# Designing a nanobody against NHR-99

The target was nuclear receptor NHR-99 from an unclassified Massilia, and the sequence used may represent a single domain of it. The binding site lay mostly on helices, with an acidic loop alongside. The binder was a nanobody of 122 residues. Every structure and binding outcome described here came from computational prediction, and none was measured in the laboratory.

Target sequence: MERNIAESLMQNAQELNSTLNKICQTIEKIEGEELKREMRSGVAMVMSEAYFRLMHPIIAAHPDLDPDIDQSSGKD

Starting nanobody: QVQLQESGGGLVQAGGSLRLSCAASGTIDNIAGMGWYRQAPGKEREFVATILSNGGTGYADSVKGRFTISRDNAKNTVYLQMNSLKPEDTAVYYCAVLRRSRRNSNKLRGYWGQGTQVTVSS

In silico complex, binder last:
Amino acid sequence: MERNIAESLMQNAQELNSTLNKICQTIEKIEGEELKREMRSGVAMVMSEAYFRLMHPIIAAHPDLDPDIDQSSGKD
Amino acid sequence: QVQLQESGGGLVQAGGSLRLSCAASGTIDNIAGMGWYRQAPGKEREFVATILSNGGTGYADSVKGRFTISRDNAKNTVYLQMNSLKPEDTAVYYCAVLRRSRRNSNKLRGYWGQGTQVTVSS
């Protein structure tokens, strides 16, 4: 995988994660418990698969693109 | 880092049950979700089940109604109760953990366990 492609894919994957976080928050506002449970199930599957199918291969090819790698301060 | 310790695998006859456990330790703040994947010989690793920190659970269609994922937050441990096991459930089962970065909750990092073998005999 060429570096410029991996960088673009990583940026797009991070934007997807941001949107999924917002979806998680909105799902908690659903009043029907059965529908809320179904939507929680859907977002759980998407978050898991987005990381392990999309981001993990990028990080395997280019380890320095790992979102945690810039922990330079050591204050984590 | 996150360290994952899996247990509970083994050999069971079809129709039987097993309960897998995965304990997370190390840098375990901001866990977004915990779950299970599996890999049968000659196949790609596939999604089985996940549980998010908000309590949301997701299951692959092939295991719905037979498998139940649960989490003990005090122990940072995820469980997979596997009932009505079939020979096609035979695989190495991997614990998976997603952690959010403390600086940016939109940045996720995933961790895999080393796997535990589940073998279902006919």

Residues are numbered sequentially along each chain, without an antibody numbering scheme. In the starting model, the binder's framework residues Tyr37, Phe47 and Trp112 lay against a target helix bearing Met45, Glu49 and Phe52. The binder's CDR2 loop covered the same helix around Ala44, while CDR3 reached the target's Asn17, Asn21, Tyr51 and the loop around Asp66. Each design was compared with the parent sequence, meaning the best one found up to that point.

## Glycine 110 to serine

Changing glycine 110 to serine, near the end of CDR3, lowered predicted affinity. The glycine's backbone had hydrogen-bonded to the target's Tyr51, but with serine the complex could not be modelled reliably. Glycine takes up little room and allows unusual backbone angles, and either property may have mattered.

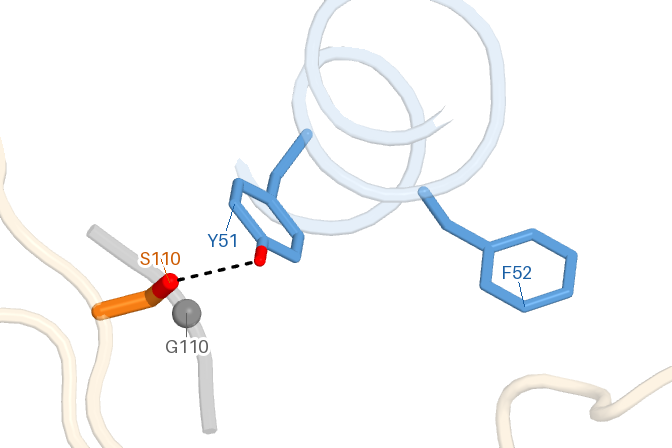
Glycine 110 to serine beside the target's Tyr51 and Phe52, with the old residue in gray, the new one in orange and target residues in blue. In every panel, a dashed line is a polar contact in that particular model; some don't hold up in repeat predictions, and the text doesn't count them.

## Arginine 109 to lysine

With arginine 109 changed to lysine in CDR3, the nanobody was predicted to bind better. Arginine had lain against the target's Asp66 and Asp68, forming a salt bridge with Asp66. Lysine kept that bridge and touched the target's Ile69. The binder's Arg99 and Ser101 also reached Ile69, and Arg99 paired with the target's Asp70, although the binder's Asn54 and Lys107 lost contacts. The slimmer cation may have let CDR3 settle against more of the acidic loop. This design became the parent sequence.

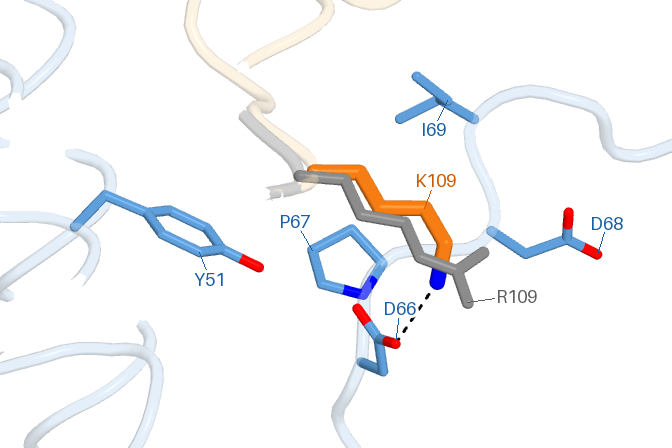
Arginine 109 to lysine, with the target's Tyr51 and Asp66 through Ile69.

## Glycine 110 to glutamine

The change of glycine 110 to glutamine gave a much poorer predicted binder. No dependable arrangement replaced the one in which glycine bonded to the target's Tyr51. Glutamine's own ability to form hydrogen bonds apparently offered no compensation.

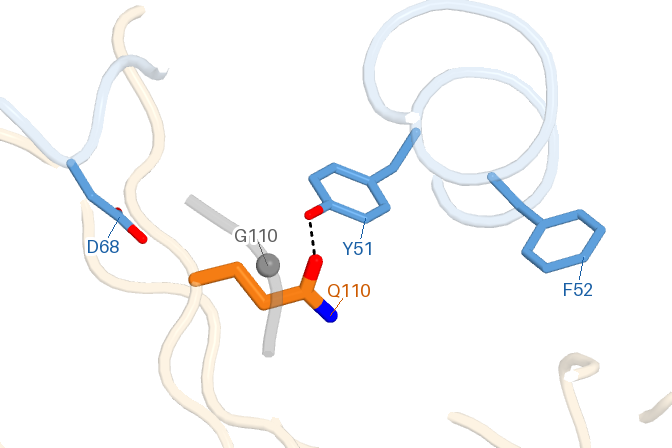
Glycine 110 to glutamine near the target's Tyr51, Phe52 and Asp68.

## Glycine 56 to arginine

Predicted affinity was far lower after changing glycine 56 to arginine in CDR2. Glycine had only grazed the target's Arg40 and Ala44, and the arginine design could not be placed with confidence. Repulsion from Arg40 was a plausible cause, though no reliable structure confirmed it.

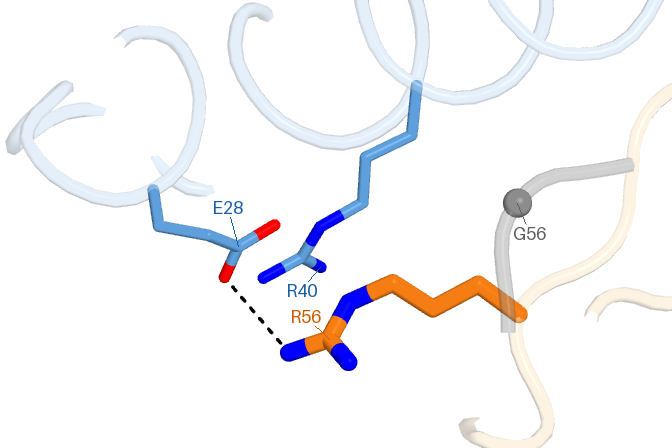
Glycine 56 to arginine, with the target's Glu28 and Arg40.

## Tyrosine 59 to isoleucine and arginine 100 to tyrosine

This design combined tyrosine 59 to isoleucine in CDR2 with arginine 100 to tyrosine in CDR3, and was predicted to bind worse. Position 59 remained marginal, brushing the target's Met45 and now Ser41, while Tyr100 kept arginine's hydrogen bond to the target's Asn21. However, the binder's Arg99 and Ser101 let go of the target's Ile69 and Asp70. That loss may explain the result, but it could not be assigned to either change.

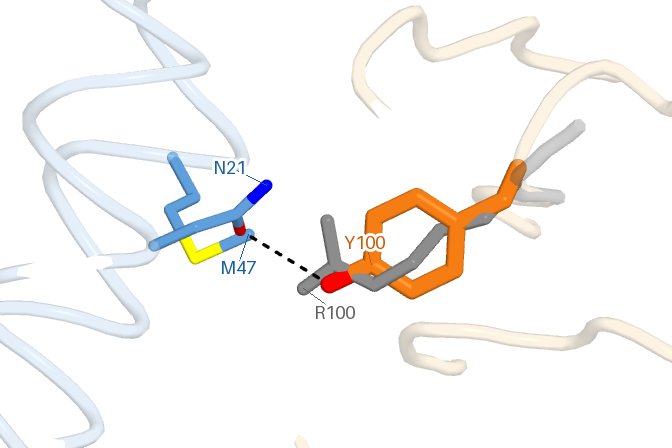
Arginine 100 to tyrosine near the target's Asn21 and Met47.

## Glycine 56 to glutamate and leucine 108 to isoleucine

Pairing glycine 56 to glutamate with leucine 108 to isoleucine, in CDR3, lowered predicted affinity. Glu56 met the target's Arg37 and Arg40 and formed a salt bridge with the latter. Ile108 still touched the target's Asn17 but lost leucine's contact with Tyr51, and the binder's Phe47 and Thr50 withdrew from the target's Ser48. The new salt bridge apparently did not offset the lost packing.

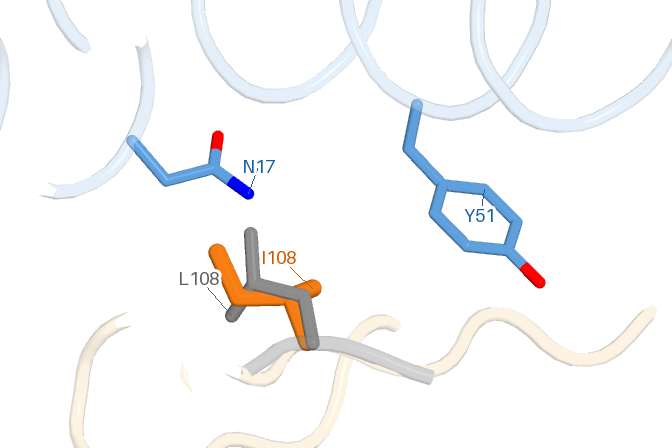
Leucine 108 to isoleucine, with the target's Asn17 and Tyr51.

## Serine 105 to leucine and leucine 108 to isoleucine

Two CDR3 changes, serine 105 to leucine and leucine 108 to isoleucine, together made a poorer predicted binder. Position 105 bonded to the target's Asn21 through its backbone, and leucine preserved this. Ile108 kept the target's Asn17 and Tyr51 and added Met55. Meanwhile, the binder's Asn106 lost a hydrogen bond to Asn21, and its framework Glu44 lost a salt bridge to the target's Arg53. These polar losses may have outweighed the extra hydrophobic contact.

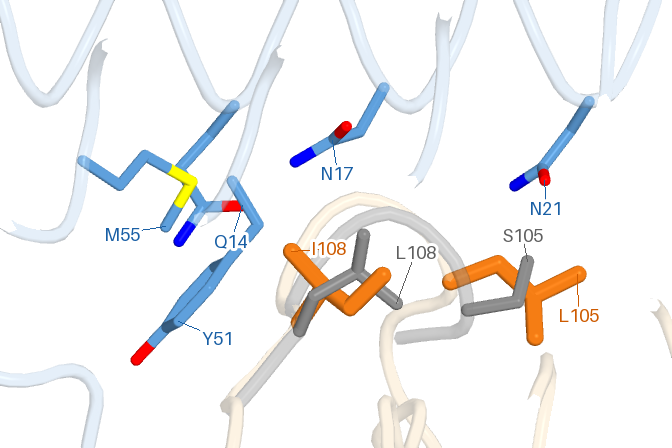
Serine 105 to leucine and leucine 108 to isoleucine, with the target's Gln14, Asn17, Asn21, Tyr51 and Met55.

## Glycine 110 to alanine

The nanobody was predicted to bind far worse with glycine 110 changed to alanine. As with serine and glutamine, no trustworthy complex emerged to show the backbone bond to the target's Tyr51. Alanine adds only a methyl group, suggesting that any side chain here crowded the interface or strained the loop.

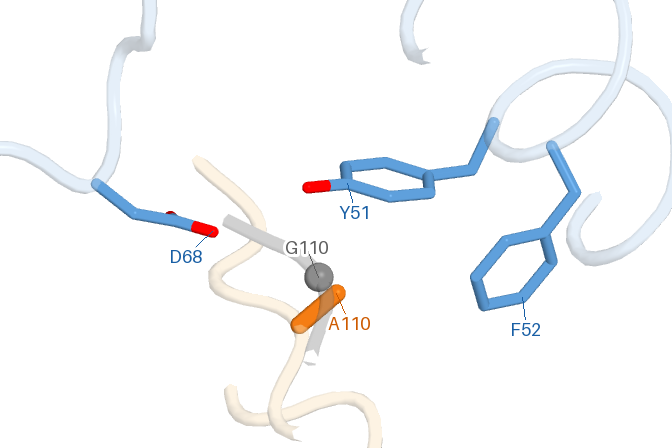
Glycine 110 to alanine beside the target's Tyr51, Phe52 and Asp68.

## Leucine 52 to tyrosine and leucine 108 to valine

Changing leucine 52 to tyrosine in CDR2, along with leucine 108 to valine, gave lower predicted affinity. Both positions kept their partners and gained a methionine: Tyr52 added the target's Met47 to Ala44, and Val108 added Met55 to Asn17 and Tyr51. Yet the binder's Tyr37 no longer rested on the target's Glu49, nor its Leu98 on Phe52. The local gains may have come at the expense of the central fit.

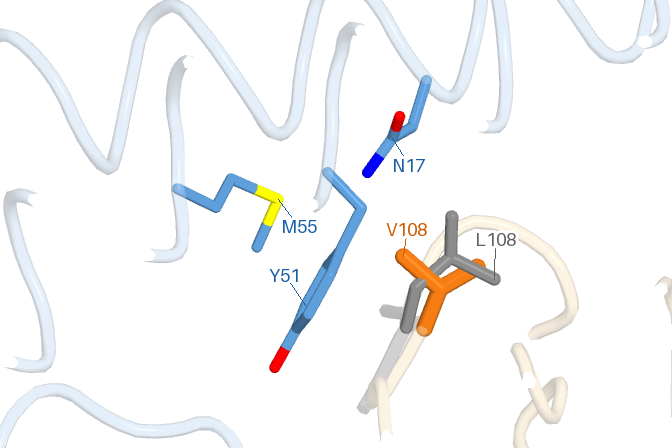
Leucine 108 to valine, with the target's Asn17, Tyr51 and Met55.

## Arginine 103 to aspartate

Predicted affinity was essentially unchanged by arginine 103 to aspartate in CDR3. Arginine had touched Asp76 at the target's C-terminus, whereas aspartate found no consistent partner. The binder gained hydrogen bonds from Leu108 to the target's Gln14 and from Lys109 to Pro67, but lost contacts through Tyr37, Leu98 and Ser105. Tolerance of a charge reversal suggested that the terminal contact mattered little. The parent sequence was retained.

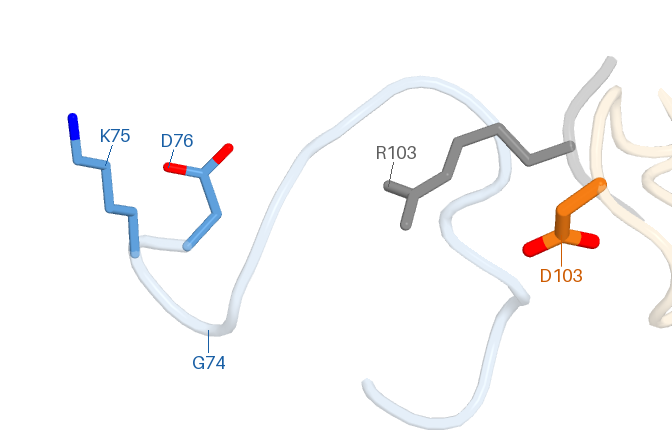
Arginine 103 to aspartate near the target's Gly74, Lys75 and Asp76.

## Glycine 110 to tryptophan

Changing glycine 110 to tryptophan produced a far poorer predicted binder. The complex again had no reliable arrangement. A large indole ring was probably hard to accommodate where glycine's backbone had approached the target's Tyr51.

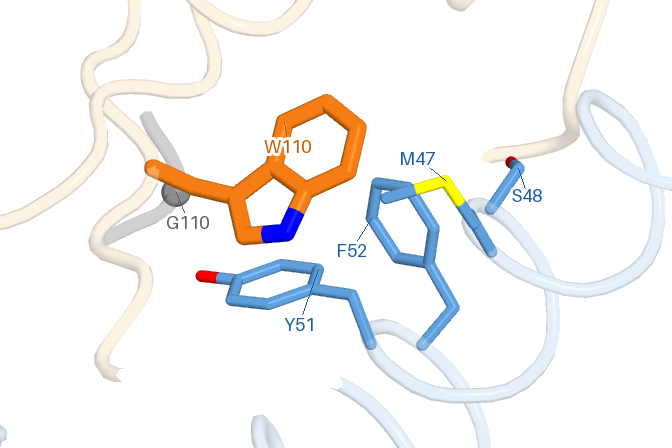
Glycine 110 to tryptophan, with the target's Met47, Ser48, Tyr51 and Phe52.

## Threonine 50 to serine

The design with threonine 50 changed to serine, in CDR2, was predicted to bind worse. Threonine had nestled against the target's Ala44 and Ser48. Serine, which lacks its methyl group, instead hydrogen-bonded to the backbone of Ala44. Filling this space seemed more valuable than the added polar bond.

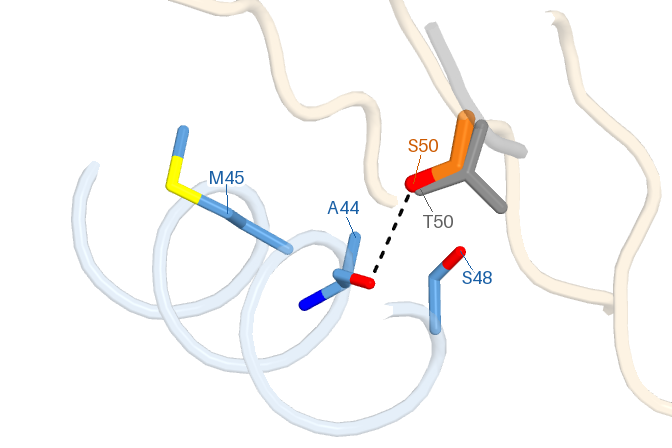
Threonine 50 to serine against the target's Ala44, Met45 and Ser48.

## Aspartate 29 to serine and glycine 56 to phenylalanine

Aspartate 29 to serine in CDR1, together with glycine 56 to phenylalanine, raised predicted affinity. Position 29 had no steady partner before or after. Phe56 spread across the target's Cys24, Glu28, Arg40 and Val43, where an uncharged ring could cover both nonpolar residues and the carbon stems of charged ones.

Some binder contacts with the target's Ser48 disappeared, and the backbone bond to its Ser41 passed from binder Thr57 to Tyr59. The binder's Arg99 gained a salt bridge to the target's Asp68, and Lys107 regained Pro67. Phe56 was the likelier contributor, although neither change was tested alone. Both entered the parent sequence, joining Lys109.

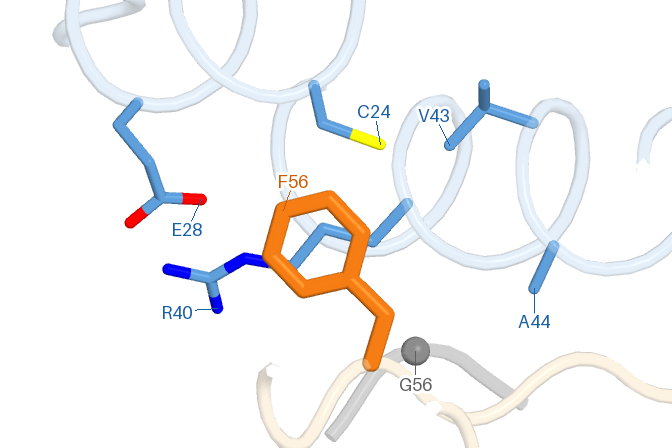
Glycine 56 to phenylalanine, with the target's Cys24, Glu28, Arg40, Val43 and Ala44.

## Asparagine 54 to aspartate and phenylalanine 56 to serine

Predicted affinity was lower when asparagine 54 to aspartate accompanied phenylalanine 56 to serine in CDR2. Asparagine had lightly touched the target's Cys24, whereas aspartate placed a negative charge near its Glu28. Ser56 retained only Arg40 from the patch the ring had covered, and the contacts gained elsewhere in the preceding design disappeared as some older ones returned. Repulsion and lost packing could both have contributed.

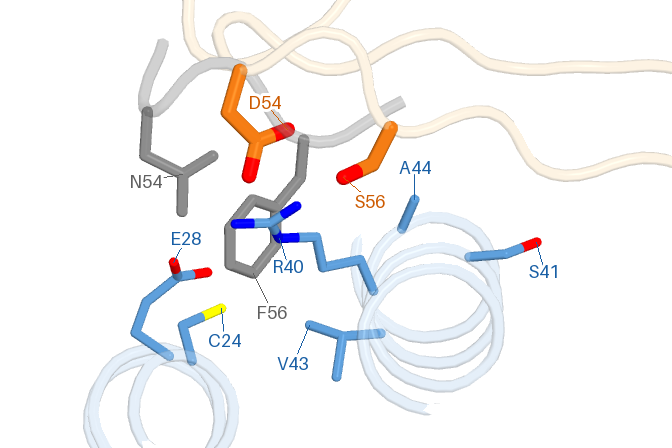
Asparagine 54 to aspartate and phenylalanine 56 to serine, with the target's Cys24, Glu28, Arg40, Ser41, Val43 and Ala44.

## Glycine 110 to tryptophan in the Phe56 background

Repeated in the current parent sequence, glycine 110 to tryptophan was again predicted to bind far worse. This time a complex could be modelled. Trp110 leaned on the target's Ser48 and Tyr51, but the backbone hydrogen bond was gone, and the binder's Ala96 and Leu98 both lost the target's Phe52. The ring appeared to wedge the central surfaces apart.

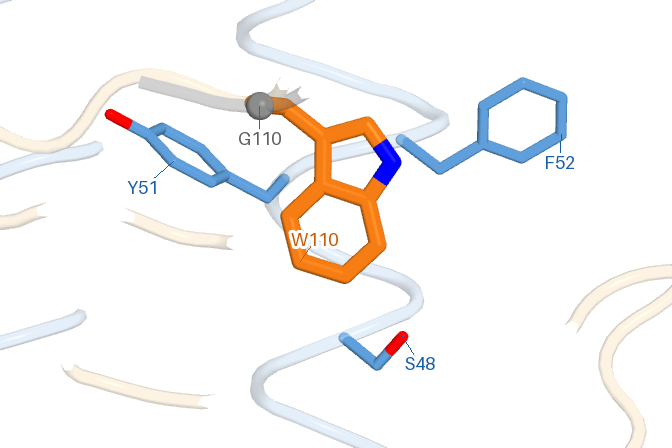
Glycine 110 to tryptophan beside the target's Ser48, Tyr51 and Phe52.

## Lysine 107 to tyrosine

Changing lysine 107 to tyrosine in CDR3 made a much better predicted binder. Lysine had touched the target's Gln14 and Pro67. Tyrosine reached a largely hydrophobic pocket formed by Met10, Ile59, Leu65, Asp66 and Pro67, which probably suited an aromatic ring better than a charged chain. The backbones of binder Arg102 and Arg103 also bonded to the target's Asp68. These gains apparently outweighed lost contacts at binder Arg99, Leu108 and Lys109, and the change was kept.

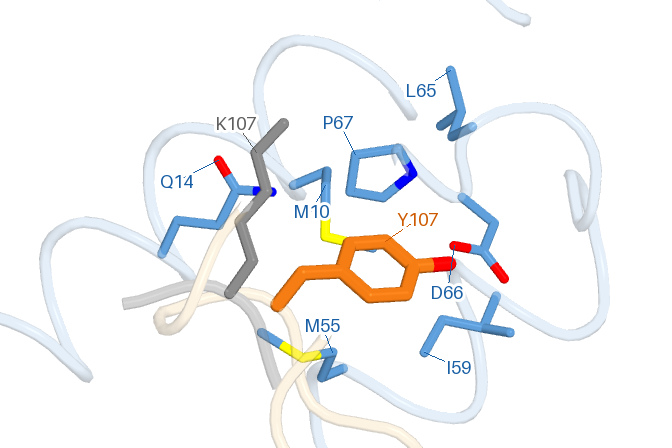
Lysine 107 to tyrosine, with the target's Met10, Gln14, Met55, Ile59, Leu65, Asp66 and Pro67.

## The resulting nanobody

The best design overall carried Ser29, Phe56, Tyr107 and Lys109. Its predicted affinity was far higher than that of the starting nanobody, and its interface was modelled with confidence.

Final nanobody: QVQLQESGGGLVQAGGSLRLSCAASGTISNIAGMGWYRQAPGKEREFVATILSNGFTGYADSVKGRFTISRDNAKNTVYLQMNSLKPEDTAVYYCAVLRRSRRNSNYLKGYWGQGTQVTVSS

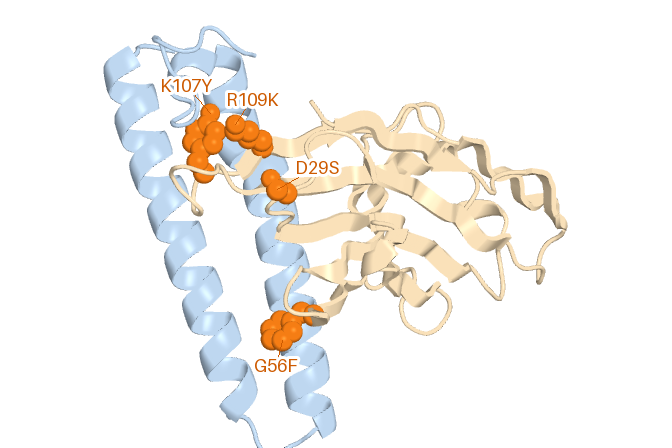
The whole final complex, with the target in pale blue, the binder in pale orange and side chains that differ from the start as orange spheres.

## What the predictions favor for this target

The predictions favored a close fit along the target helix from Ala44 to Phe52, carried by binder Tyr37, Phe47, Thr50, Leu52, Ala96, Leu98 and Trp112. Position 110 needed glycine, with its backbone bonded to the target's Tyr51, and position 50 did better with threonine than serine.

On either side, the models favored aromatic rings: tyrosine at binder position 107 for the target's Met10, Ile59 and Leu65 pocket, and probably phenylalanine at 56 for its Cys24 and Val43 patch. Lysine at binder position 109 suited the target's Asp66 and Asp68. Leucine remained the safer choice at 108, although its replacements were tested only alongside other changes.

The predictions argued against any side chain at binder position 110, arginine at 56 and possibly an acid at 54. They also argued against gaining local contacts at the cost of packing on the target's central helix.